The target is L-2-amino-thiazoline-4-carboxylic acid hydrolase, from bacteria.

Target sequence: MKKFSKRKTNYTTEGQENLAKSALISQTRTNPYTWKFDYIKGKNNNEYTAIFKTCGICKLMNELNLTEYIPALCSLDYVMAEMNNTTFTREYTLASGGPYCDCHYNHRN

Starting minibinder: SEFLEFAKEMAKNEGGFSSEEIKKVRKMLKEVADDLESGKLDPKDEESKEKAEAVFMVAFAGLQKKAKENGGNPFPF

Every structure here is a computer model, and every effect on binding comes from calculation rather than experiment.

## Mutant 1

K49->Q/F75->P is predicted to be neutral. In the binder's third helix, glutamine keeps the lysine's contact with target M83 and adds target V79. Position 75, in the binder's C-terminal loop, has no lasting partner as either phenylalanine or proline. The starting design remains the template, the best design so far and the one each new mutant is built on.

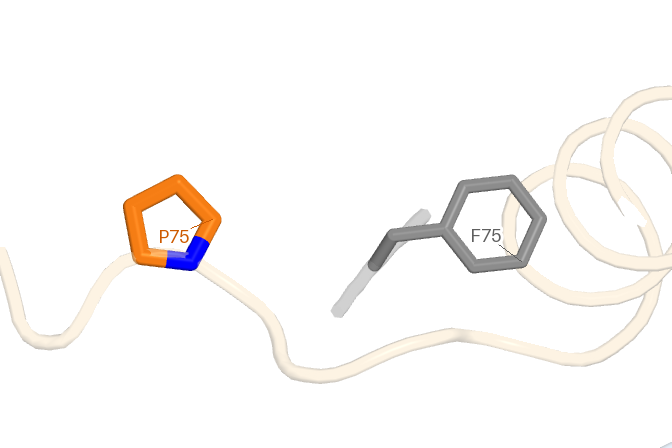
F75->P with the old binder overlaid on the new pose, the old side chain gray and the new one orange; no target residue (blue in other close-ups) is near enough to be drawn. Dashes in these pictures mark polar contacts in a single prediction; the description keeps to bonds found in a majority of the models.

## Mutant 2

With E53->M/F75->P, predicted binding is unchanged. Methionine in the third helix rests against target M83 just as glutamate did, so removing the charge brings no new partner. The proline now reaches target T34, to no evident benefit. Neither substitution is kept.

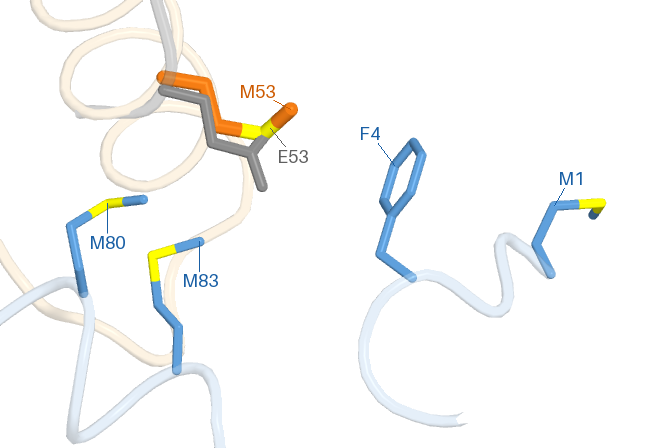
E53->M beside target M1, F4, M80 and M83.

## Mutant 3

F56->K/L63->V/F75->P/P76->M is expected to enhance affinity. In the third helix, K56 gives up the phenylalanine's contact with target I57 but keeps target F4, L76 and M80, and adds a salt bridge to target D77. Lysine plausibly suits this spot because its hydrocarbon stem can lie along nonpolar residues while its tip meets an acid.

The smaller V63 retains target Y33, W35, G56 and L60 and picks up I57. In the loop, P75 meets target R29, while M76 loses the proline's backbone hydrogen bond to that arginine. No single substitution can be credited, and all four enter the template.

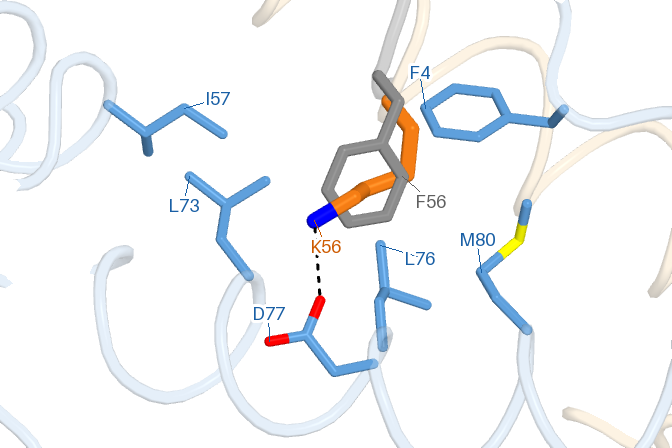
F56->K among target F4, I57, L73, L76, D77 and M80.

## Mutant 4

R26->Y/K30->L brings a large predicted loss, and the complex can no longer be modelled reliably. In the template's second helix, R26 lies against target L66 and Y69, hydrogen-bonds to the backbone of target N65 and pairs with target E68. Binder K30 also leans on Y69. Tyrosine cannot form the arginine's salt bridge, which may matter, but without a trustworthy pose the cause stays uncertain. The template stands.

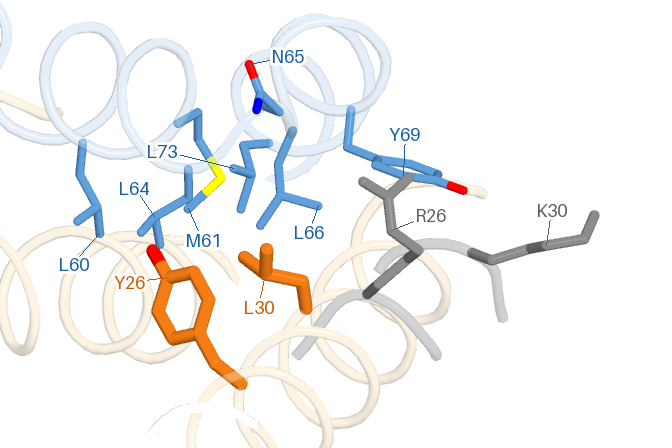
R26->Y/K30->L overlaid on the earlier pose, with target L60, M61, L64, N65, L66, Y69 and L73.

## Mutant 5

P43->S/E53->M/F60->L/V63->F scores far below the template and is discarded. At binder position 63, phenylalanine gains target T34 but loses I57 and L60. Leucine at 60 lets go of target W35, and binder A59 also leaves target I57. The bulky new ring may keep this stretch of helix from seating closely, though it is not tested alone. Elsewhere, S43 adds target V79 and M53 loses target M83.

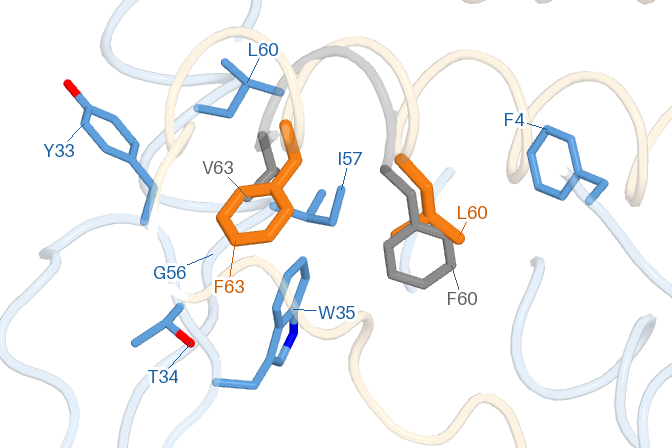
V63->F and F60->L near target F4, Y33, T34, W35, G56, I57 and L60.

## Mutant 6

For A52->V/F60->I, the prediction is neutral. Alanine in the third helix only grazes the target, whereas valine settles against target M80 and M83. Isoleucine preserves the contact with target W35. Meanwhile binder K56 loses target L76 and its salt bridge to D77, so gains and losses may cancel. The pair is not adopted.

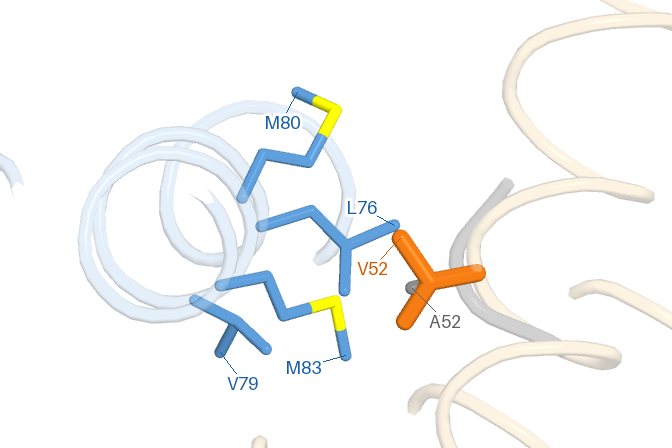
A52->V facing target L76, V79, M80 and M83.

## Mutant 7

F60->I/F77->M leaves predicted binding about where it was. The binder's terminal F77 touches three target aromatics, W35, F37 and F52, and methionine keeps only W35. Binder I60 now just brushes that tryptophan. The contacts do not explain why this thinner packing costs so little. The template is unchanged.

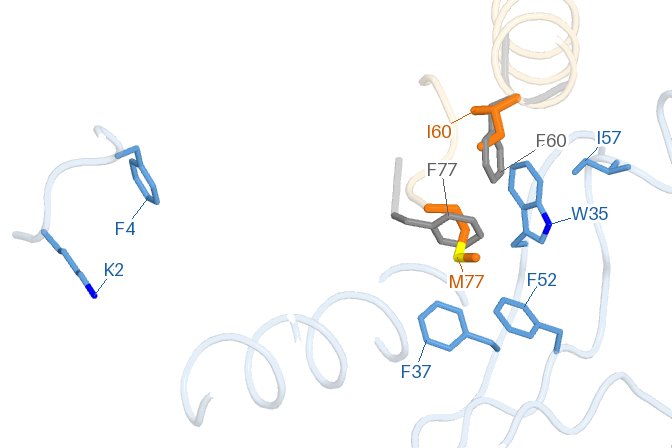
F77->M and F60->I with target K2, F4, W35, F37, F52 and I57.

## Mutant 8

K49->Q/M57->E is predicted to be beneficial. Binder Q49 again spans target V79 and M83. Further along the third helix, M57 had no stable partner, and glutamate comes lightly against target K3. An acid may be welcome near the target's lysine-rich N-terminus, although E57 forms no salt bridge.

Glutamine made the same contacts in mutant 1 without a predicted gain, which hints at a role for E57, but the backgrounds differ. Both substitutions are carried forward in the new template.

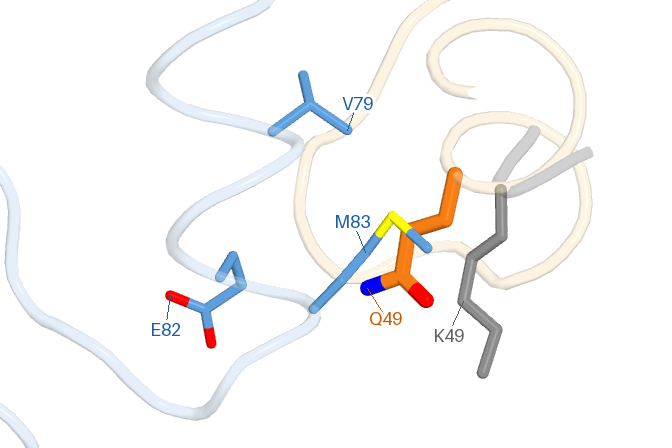
K49->Q next to target V79, E82 and M83.

## Mutant 9

A33->K/E53->M has no clear effect on predicted binding. Lysine in the second helix touches target Y69, as alanine did. In this template, binder E53 contacts target K2 and forms a salt bridge with it; methionine loses both but keeps target M80 and M83. That ion pair therefore seems dispensable. Neither change is retained.

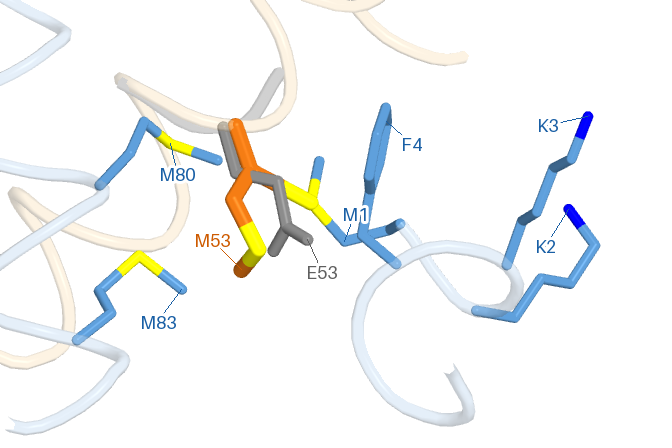
E53->M with target M1, K2, K3, F4, M80 and M83.

## Mutant 10

K30->V/A52->W is expected to reduce affinity and is set aside. Binder V30 still touches target Y69, and W52 adds target L76 to the alanine's contact with V79. However, binder Q49 loses target V79 and binder K44 loses its packing against target E82. Tryptophan may be large enough to displace its neighbours, though the loss of K30 could also contribute.

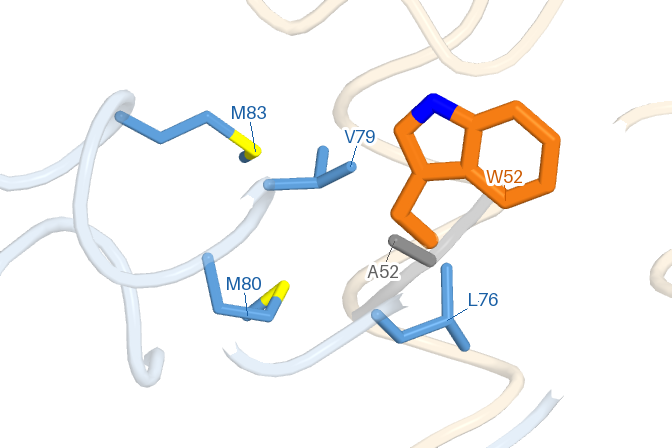
A52->W against target L76, V79, M80 and M83.

## Mutant 11

Predicted binding is reduced by Q49->H/V55->L/G62->M/K66->F, all in the third helix. H49 and F66 keep their predecessors' partners, L55 adds target L73, and M62 engages target L60 and M61. Yet binder V25, L41 and K44 lose packing against target L66, L76 and E82, respectively. Added bulk on one helix may loosen the rest of the binder. The template stays.

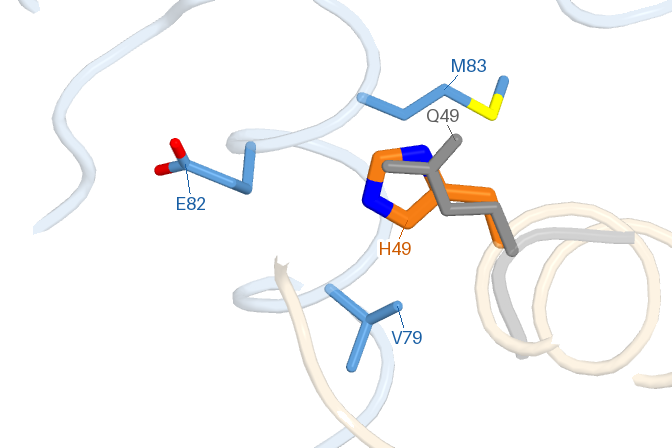
Q49->H near target V79, E82 and M83.

## Mutant 12

L36->M/E57->D/F60->T/P75->Y gives a predicted loss and is dropped. The most visible change is at binder position 60, where phenylalanine bridged target F4, W35 and I57. Small, polar threonine reaches none of them, and binder F77 also loses target W35 and F52. Weakening this aromatic cluster is a likely cause. M36 adds target L76, while D57 and Y75 only skim target M1 and R29, respectively.

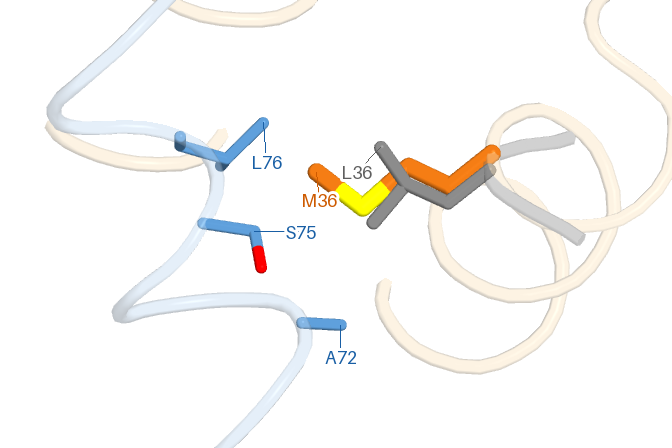
L36->M beside target A72, S75 and L76.

## Mutant 13

V32->I/E53->M scores level with the template. Isoleucine in the second helix meets target L76, as valine did, while binder L41 slips off that residue. M53 again forfeits the salt bridge to target K2 and holds target M80 and M83, supporting the idea that nonpolar contact suffices here. Nothing is carried forward.

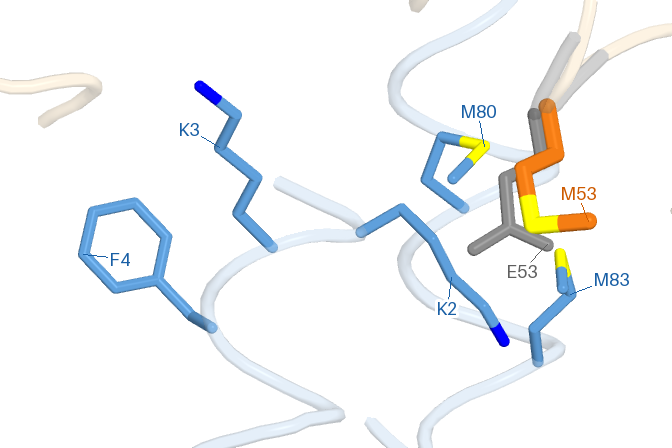
E53->M alongside target K2, K3, F4, M80 and M83.

## Mutant 14

V25->Y/A33->I is predicted to be neutral. In the second helix, Y25 trades target L66 for M61, and binder I22 takes up the contact with L66. I33 adds target A72 to Y69. Binder F17 and K66 both lose target L60, so the larger side chains appear mainly to redistribute the packing. The template is kept.

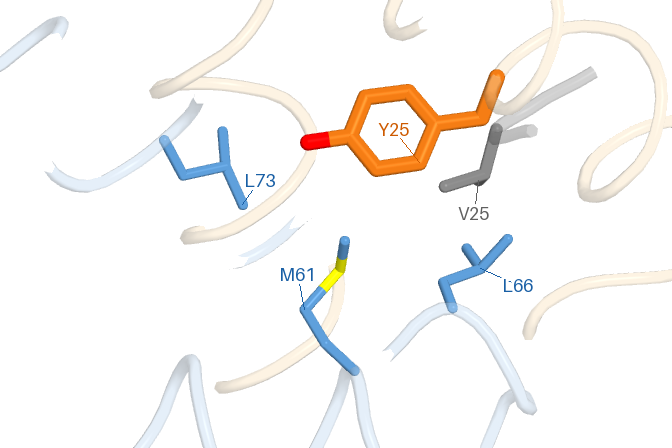
V25->Y with target M61, L66 and L73.

## Mutant 15

A52->L/V55->T/F60->Y/F77->H is predicted to be deleterious. Binder L52 spreads across target L76, V79, M80 and M83, and T55 still meets L76. But Y60 keeps only target W35, and H77 only target F37. Three substitutions put polar groups against largely nonpolar surface, which may carry a cost for displacing water. Crowding by L52 is also possible. The mutant is not taken further.

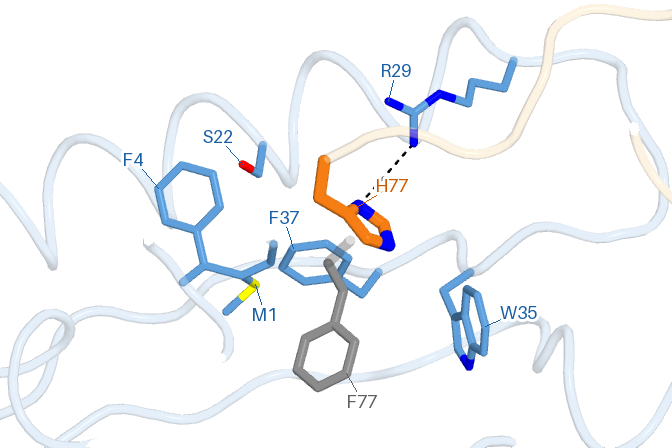
F77->H, with the old binder overlaid on the new pose, and target M1, F4, S22, R29, W35 and F37.

## Mutant 16

Under V32->I/K44->Y/F60->L/P75->N, predicted binding holds steady, and the template does not change. In the loop between the binder's second and third helices, tyrosine replaces a salt bridge to target E82 with a hydrogen bond and removes a positive charge near target R108, perhaps an even trade. I32 keeps target L76, N75 loses target R29, and L60 retains only target W35. Leucine at 60 is thus tolerated here, suggesting it was not the main trouble in mutant 5.

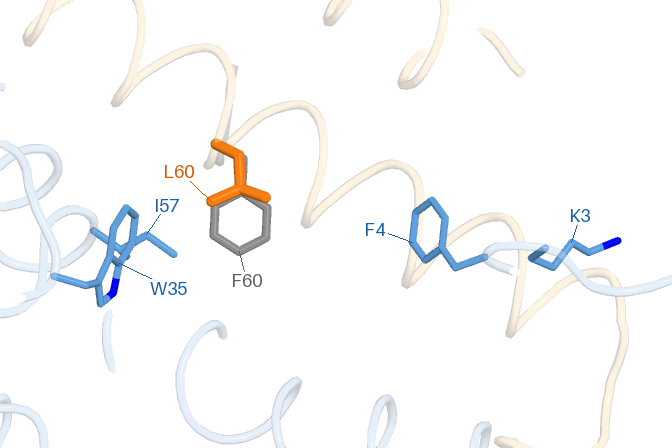
F60->L near target K3, F4, W35 and I57.

## Mutant 17

V25->T/E50->D/K66->D/P75->L is expected to reduce affinity sharply, and the binder shifts on the target. Binder K66 lay along target Y33 and L60; the short aspartate leaves both and forms a salt bridge with target R29. L75 moves to target L19, T25 keeps target L66, and D50 has no lasting partner. The new ion pair may favor a poorer pose, although the four changes cannot be separated. None is kept.

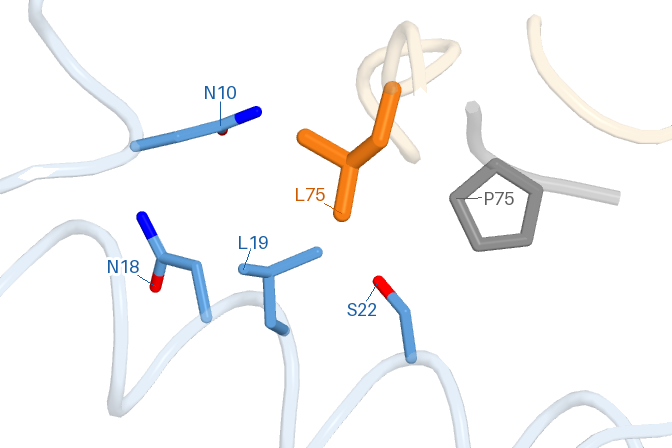
P75->L, with the old binder overlaid on the new pose, and target N10, N18, L19 and S22.

## What the predictions favor

The best design is mutant 8, which scores above the starting binder and carries K49->Q/F56->K/M57->E/L63->V/F75->P/P76->M.

Final sequence: SEFLEFAKEMAKNEGGFSSEEIKKVRKMLKEVADDLESGKLDPKDEESQEKAEAVKEVAFAGVQKKAKENGGNPPMF

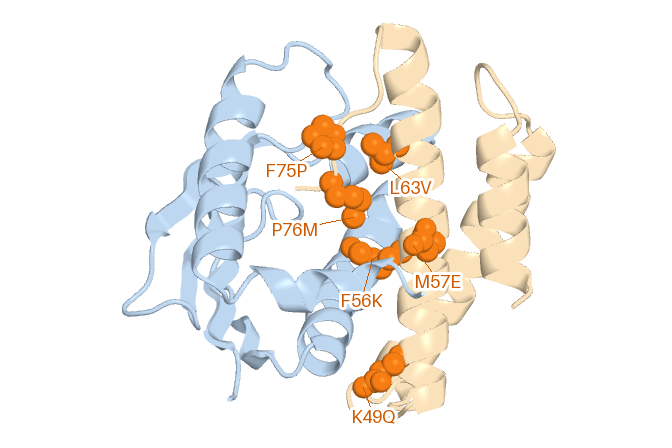
The final complex, with the target pale blue, the binder pale orange and the side chains that differ from the start as orange spheres.

The predictions favor close nonpolar packing, edged by side chains that combine a hydrocarbon stem with a polar tip. On the binder's second helix, L29, V32 and L36 cover target Y69, A72, L73 and L76, and R26 and K30 are best preserved beside target Y69. On the third helix, the favored combination has lysine at 56 reaching target D77, a compact valine at 63, and K66 along target Y33 and L60. Glutamine at 49 and glutamate at 57 accompany a further predicted gain.

Around target W35, binder positions 60 and 77 suit hydrophobic side chains, with phenylalanine reaching the most partners and aliphatic replacements tolerated. Binder positions 32, 33 and 53 accept some variation without predicted benefit.

The changes to avoid, all seen only in combinations, are polar groups at 55, 60 or 77, large residues at 52, 62 or 63, and replacement of R26, K30 or K66. On this target, an added contact or salt bridge is no guarantee of better predicted binding, especially when neighbouring residues lose their hold.